Interviewer: The binder, a nanobody, covers a patch of helices and adjoining loops on ArsR, a helix-turn-helix transcriptional regulator from Methylacidiphilum.

The target sequence is: MDTSTALSILSALAQKTRIEIFKLLIKKGPSGCCPGEIAEKLGIPLTTLSFHLHHLKSSTLIEATQQGRQILYRADFAKIAELIGYLLEDCCGKDLQSLIPFFCKGSEEKELQKTKTDE

The starting nanobody is: QVQLVESGGGLVQPGGSLRLSCVASGFTFSSISDYAIGWFRQAPGKEREGLSLIEVGDGDSTSYSDSVKGRFTISRDNAKNTVYLQMNSLKPEDTAVYYCVADFRIRGRFYSYWGQGTQVTVSS

Designer: The structures and binding effects are computed estimates that await experimental confirmation. Numbering runs sequentially along each chain, not by an antibody scheme.

Interviewer: Does D58Q strengthen binding?

Designer: No, predicted binding stays about the same. In CDR2, Gln58 keeps the aspartate's backbone hydrogen bond to target Lys16 but loses the salt bridge, which therefore seems dispensable. The starting design remains the incumbent, our best so far.

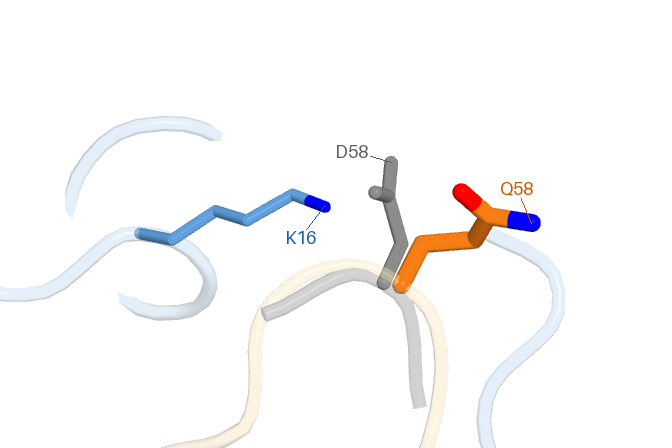
D58Q beside target Lys16, with the old side chain gray, the new one orange and target residues blue. Here and below, any dashes link polar atoms that lie close in one sampled model; the discussion ignores those that don't recur across predictions.

Interviewer: I only have budget for improvements. Does L53Y with S112A qualify?

Designer: It doesn't; predicted binding drops sharply. Leu53 in CDR2 rests against target Thr48 and Phe51, while Ser112 in CDR3 hydrogen-bonds to target Thr47. The variant cannot be placed reliably, so added bulk, the lost hydroxyl or both could be responsible.

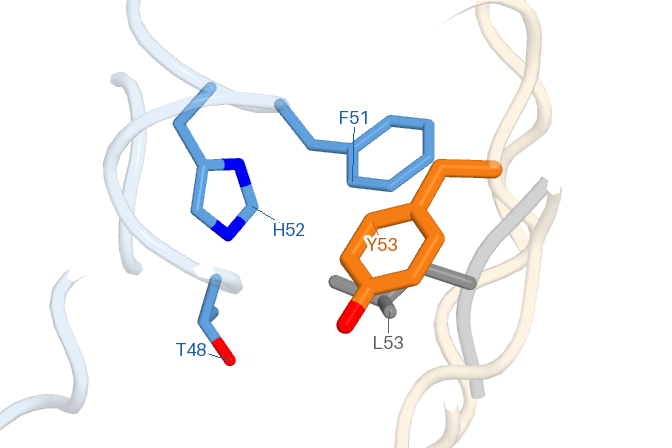
L53Y with target Thr48, Phe51 and His52.

Interviewer: Weaker or stronger with F110W?

Designer: Neither, by prediction. Phe110 in CDR3 covers the target loop of Gly43, Ile44 and Pro45. Tryptophan keeps the latter two and hydrogen-bonds to Gly43's backbone. Binder Arg105 loses its own bond there and binder Phe40 leaves target Phe51, perhaps cancelling any gain.

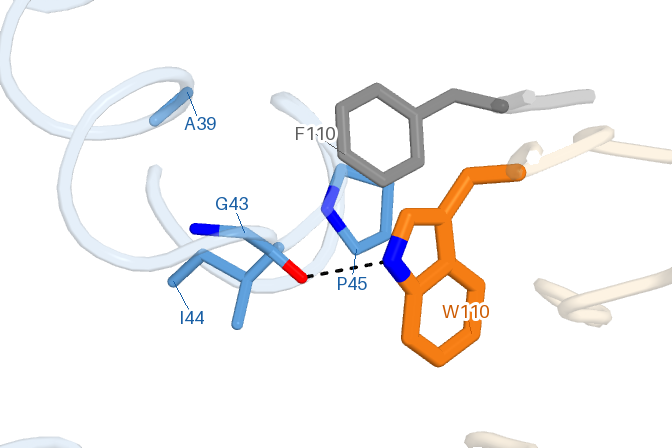
F110W with target Ala39, Gly43, Ile44 and Pro45.

Interviewer: Does D103E hurt or help?

Designer: It helps predicted binding and becomes the incumbent. Asp103 in CDR3 lies against target Pro45 and Thr47, hydrogen-bonding to Thr47, Thr48 and the Thr48 backbone. Glutamate keeps all this and adds the Thr47 backbone, while binder Trp114 gains contact with Thr47. Its longer reach probably suits this helix start, where exposed backbone amides welcome negative charge.

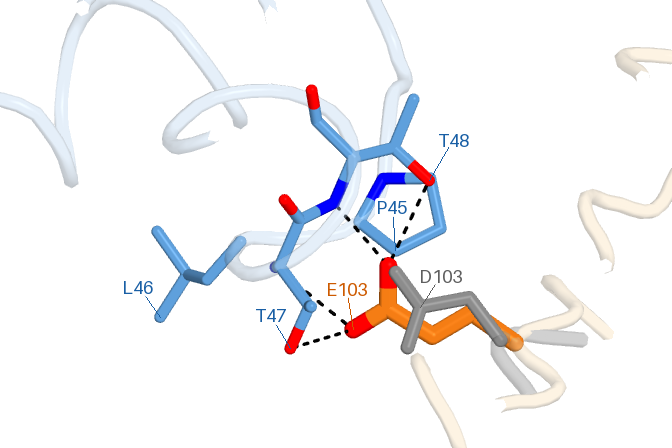
D103E with target Pro45, Leu46, Thr47 and Thr48.

Interviewer: True or false: F104Y with R105Y would cost some binding.

Designer: False; modelled binding improves, and both CDR3 swaps join the incumbent. Residue 104 only grazes target Pro45 either way. Tyr105 stays against target Gly43 but lacks arginine's hydrogen bond to that backbone. These contacts don't explain the gain, and neither swap can be credited alone.

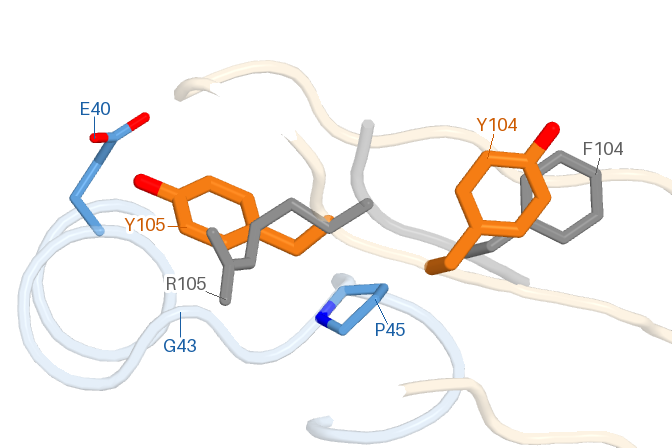
F104Y and R105Y with target Glu40, Gly43 and Pro45.

Interviewer: E55T with F110H would impair recognition. True?

Designer: True, predicted recognition is severely impaired. Glu55 in CDR2 hydrogen-bonds to target Gln15, Thr17 and His52, and the incumbent's Phe110 touches target Ala39 and Glu40 as well as the loop. With both replaced, no dependable binding arrangement emerges, and their effects can't be separated.

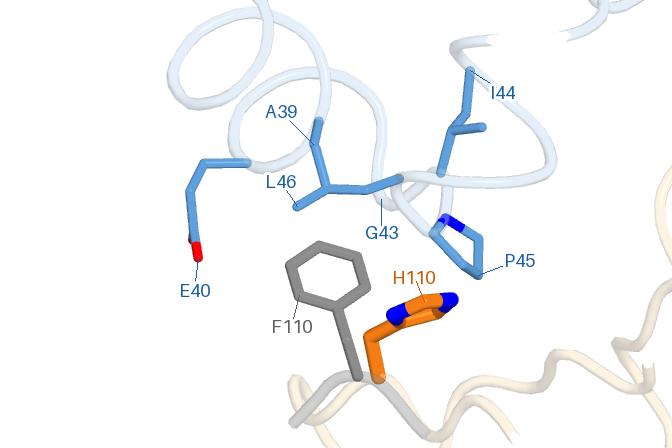
F110H overlaid on the earlier design's pose, with target Ala39, Glu40 and Gly43 through Leu46.

Interviewer: Does F110V strengthen binding?

Designer: No, computed binding gets far weaker. Of the ring's broad footprint, valine retains only target Pro45. Binder Glu103 also loses its bond to the target's Thr47 backbone, though binder Lys69 gains one to target Ser11. Valine seems too small to cover the loop.

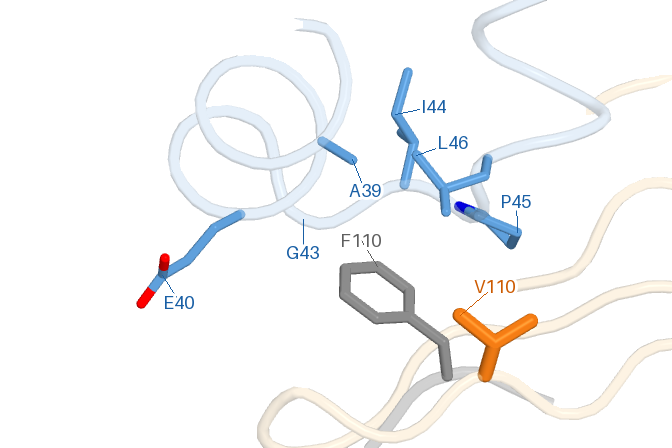
F110V with target Ala39, Glu40 and Gly43 through Leu46.

Interviewer: Does G108R earn a place in my budget?

Designer: It doesn't; predicted binding is flat. Neither glycine nor arginine at this CDR3 position makes lasting contact with the target, so the added charge apparently finds no partner.

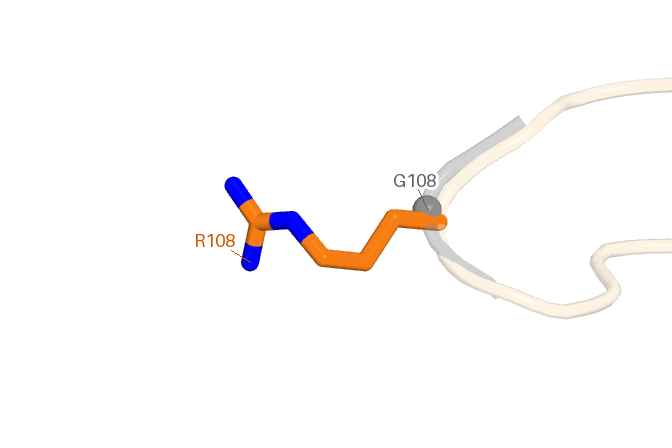
G108R, with no target residue near enough to draw.

Interviewer: Weaker or stronger with A36T and G59Q?

Designer: Neither, as modelled. In CDR1, Thr36 keeps alanine's contact with target Thr48 and adds a hydrogen bond. In CDR2, Gln59 loses glycine's faint touch on target Lys16. Binder Phe40 also slips off target Phe51. An extra hydrogen bond need not bring a net gain.

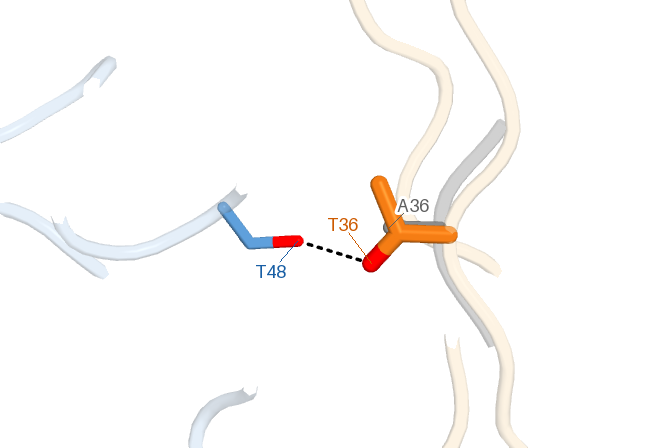
A36T beside target Thr48.

Interviewer: Say whether A36N with F110H hurts or helps.

Designer: It hurts predicted binding. Asn36 likewise adds a hydrogen bond to target Thr48. His110 bonds to the target's Ile44 backbone and stays against Ile44 and Pro45, but gives up Ala39, Glu40 and Gly43. Reduced coverage is a plausible cause, although asparagine may contribute.

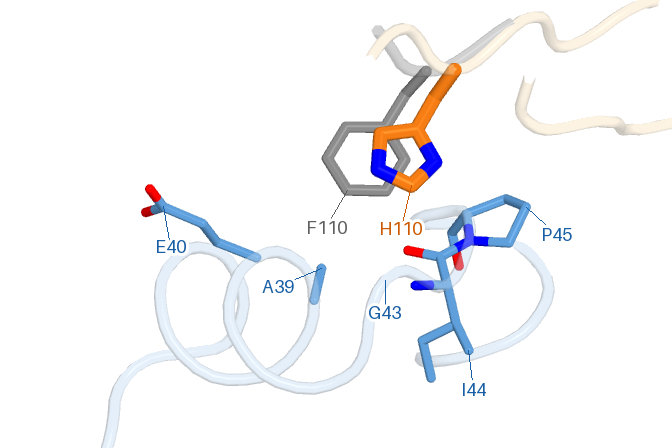
F110H with target Ala39, Glu40, Gly43, Ile44 and Pro45.

Interviewer: True or false: E103F with F110Q would cost binding.

Designer: True, much of the predicted binding is lost, and the nanobody sits differently. Glutamate's hydrogen bonds vanish, with Phe103 lying against target Thr47, Ser50, Phe51 and His54. Gln110 leaves the loop and hydrogen-bonds to target Tyr73. These new contacts apparently cannot replace the old ones.

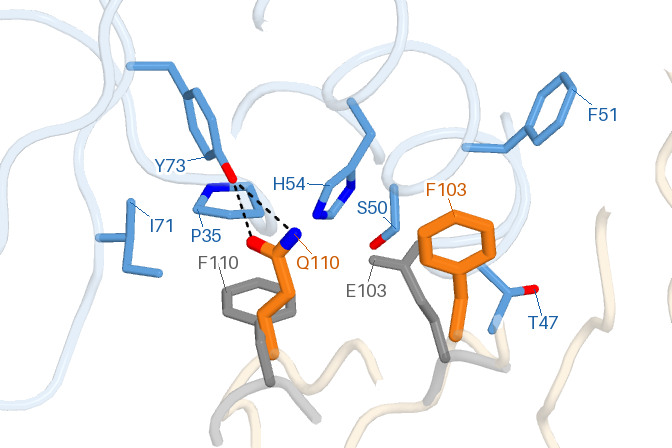
E103F and F110Q, with the old binder overlaid on the new pose, near target Thr47, Ser50, Phe51, His54 and Tyr73.

Interviewer: E55V would impair recognition. True?

Designer: True, and the predicted loss is large, with no trustworthy placement. Valine's short, nonpolar side chain cannot reproduce glutamate's hydrogen bonds to target Gln15, Thr17 and His52. Since this swap comes alone, it suggests that Glu55 anchors the binder.

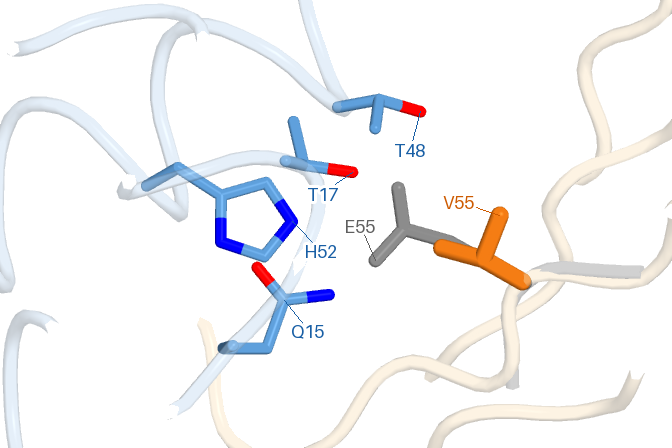
E55V overlaid on the earlier design's pose, with target Gln15, Thr17, Thr48 and His52.

Interviewer: Does E103Q strengthen binding?

Designer: No, expected binding is far weaker, and the docking becomes uncertain. Glutamine is about glutamate's size but neutral, with a hydrogen-bond donor replacing an acceptor. The network at target Thr47 and Thr48 probably needs a carboxylate, which fits aspartate also serving there.

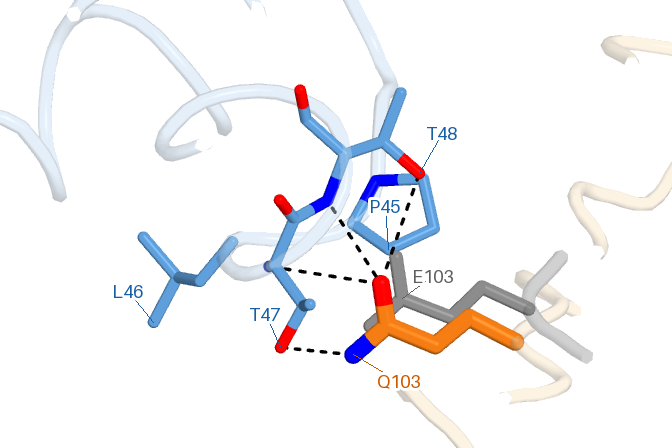
E103Q with target Pro45, Leu46, Thr47 and Thr48.

Interviewer: Does D34L qualify for my budget?

Designer: It qualifies; predicted binding goes up, making this variant the incumbent. Neither residue at this CDR1 position steadily touches the target, but neighboring Tyr35 now settles against target Ile44, Pro45 and Thr48. Meanwhile, binder Ala36, Tyr105 and Phe110 lose touch with target Thr48, Gly43 and Ala39, respectively. The benefit looks indirect, perhaps through a reshaped CDR1.

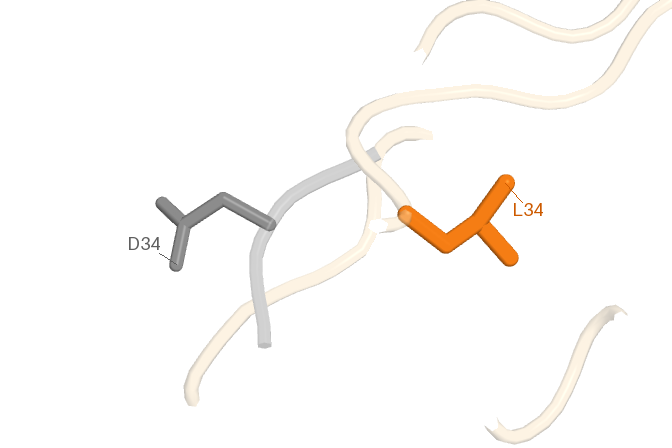
D34L, with the old binder overlaid on the new pose and no target residue near enough to draw.

Interviewer: Weaker or stronger with F110I?

Designer: Weaker, by prediction. Phenylalanine spans target Gly43, Ile44 and Pro45, whereas isoleucine, like valine, reaches only Pro45. Hydrophobicity alone seems insufficient, and a broad, flat ring probably fits this loop better.

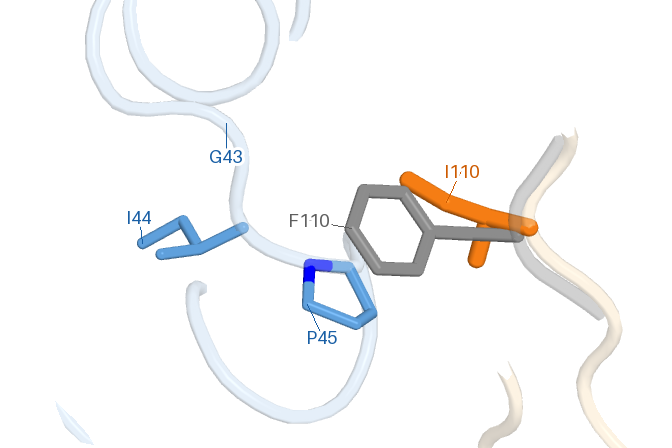
F110I with target Gly43, Ile44 and Pro45.

Interviewer: Does L53T hurt or help?

Designer: It hurts computed binding. Threonine keeps leucine's contact with target Phe51 but loses Thr48. Binder Phe40 also leaves Phe51, and a new hydrogen bond from binder Ser63 to target Arg18 doesn't compensate. The smaller, polar side chain likely underfills this spot.

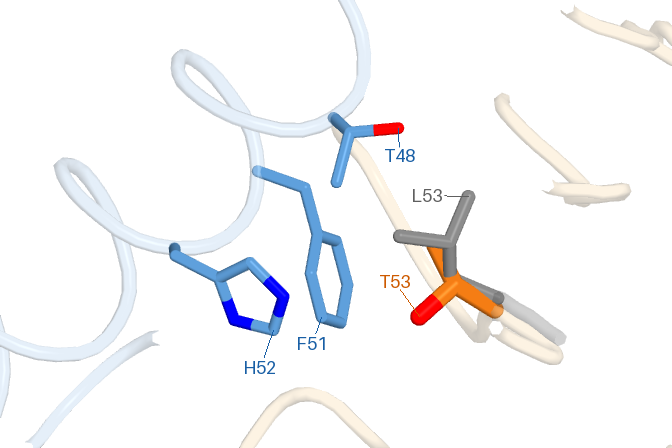
L53T with target Thr48, Phe51 and His52.

Interviewer: Which design comes out best?

Designer: The incumbent carrying D34L, D103E, F104Y and R105Y. It is predicted to bind far better than the start, with a confidently modelled interface.

Its sequence is: QVQLVESGGGLVQPGGSLRLSCVASGFTFSSISLYAIGWFRQAPGKEREGLSLIEVGDGDSTSYSDSVKGRFTISRDNAKNTVYLQMNSLKPEDTAVYYCVAEYYIRGRFYSYWGQGTQVTVSS

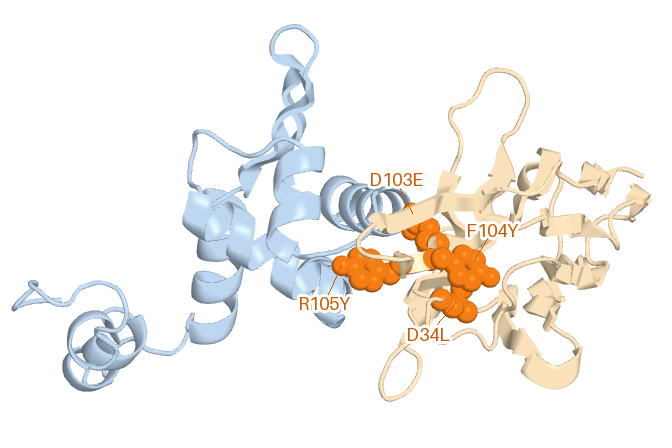
The final complex, with the target pale blue, the binder pale orange and side chains changed from the start as orange spheres.

Interviewer: What does this target want from a binder?

Designer: The predictions favor acidic anchors: binder Glu55 facing target Gln15, Thr17 and His52, and binder Glu103, preferred over aspartate, at target Thr47 and Thr48. They favor phenylalanine or tryptophan at binder position 110, over the target's Gly43 to Pro45 loop, and leucine at binder position 53, against target Thr48 and Phe51. The binder's Leu34 appears to help by bringing in Tyr35, while its Tyr104 and Tyr105 are favored as a pair for unclear reasons.

They argue against neutral replacements for either anchor, branched aliphatic residues at 110 and threonine at 53. Trading broad packing for a new hydrogen bond is not expected to pay off here.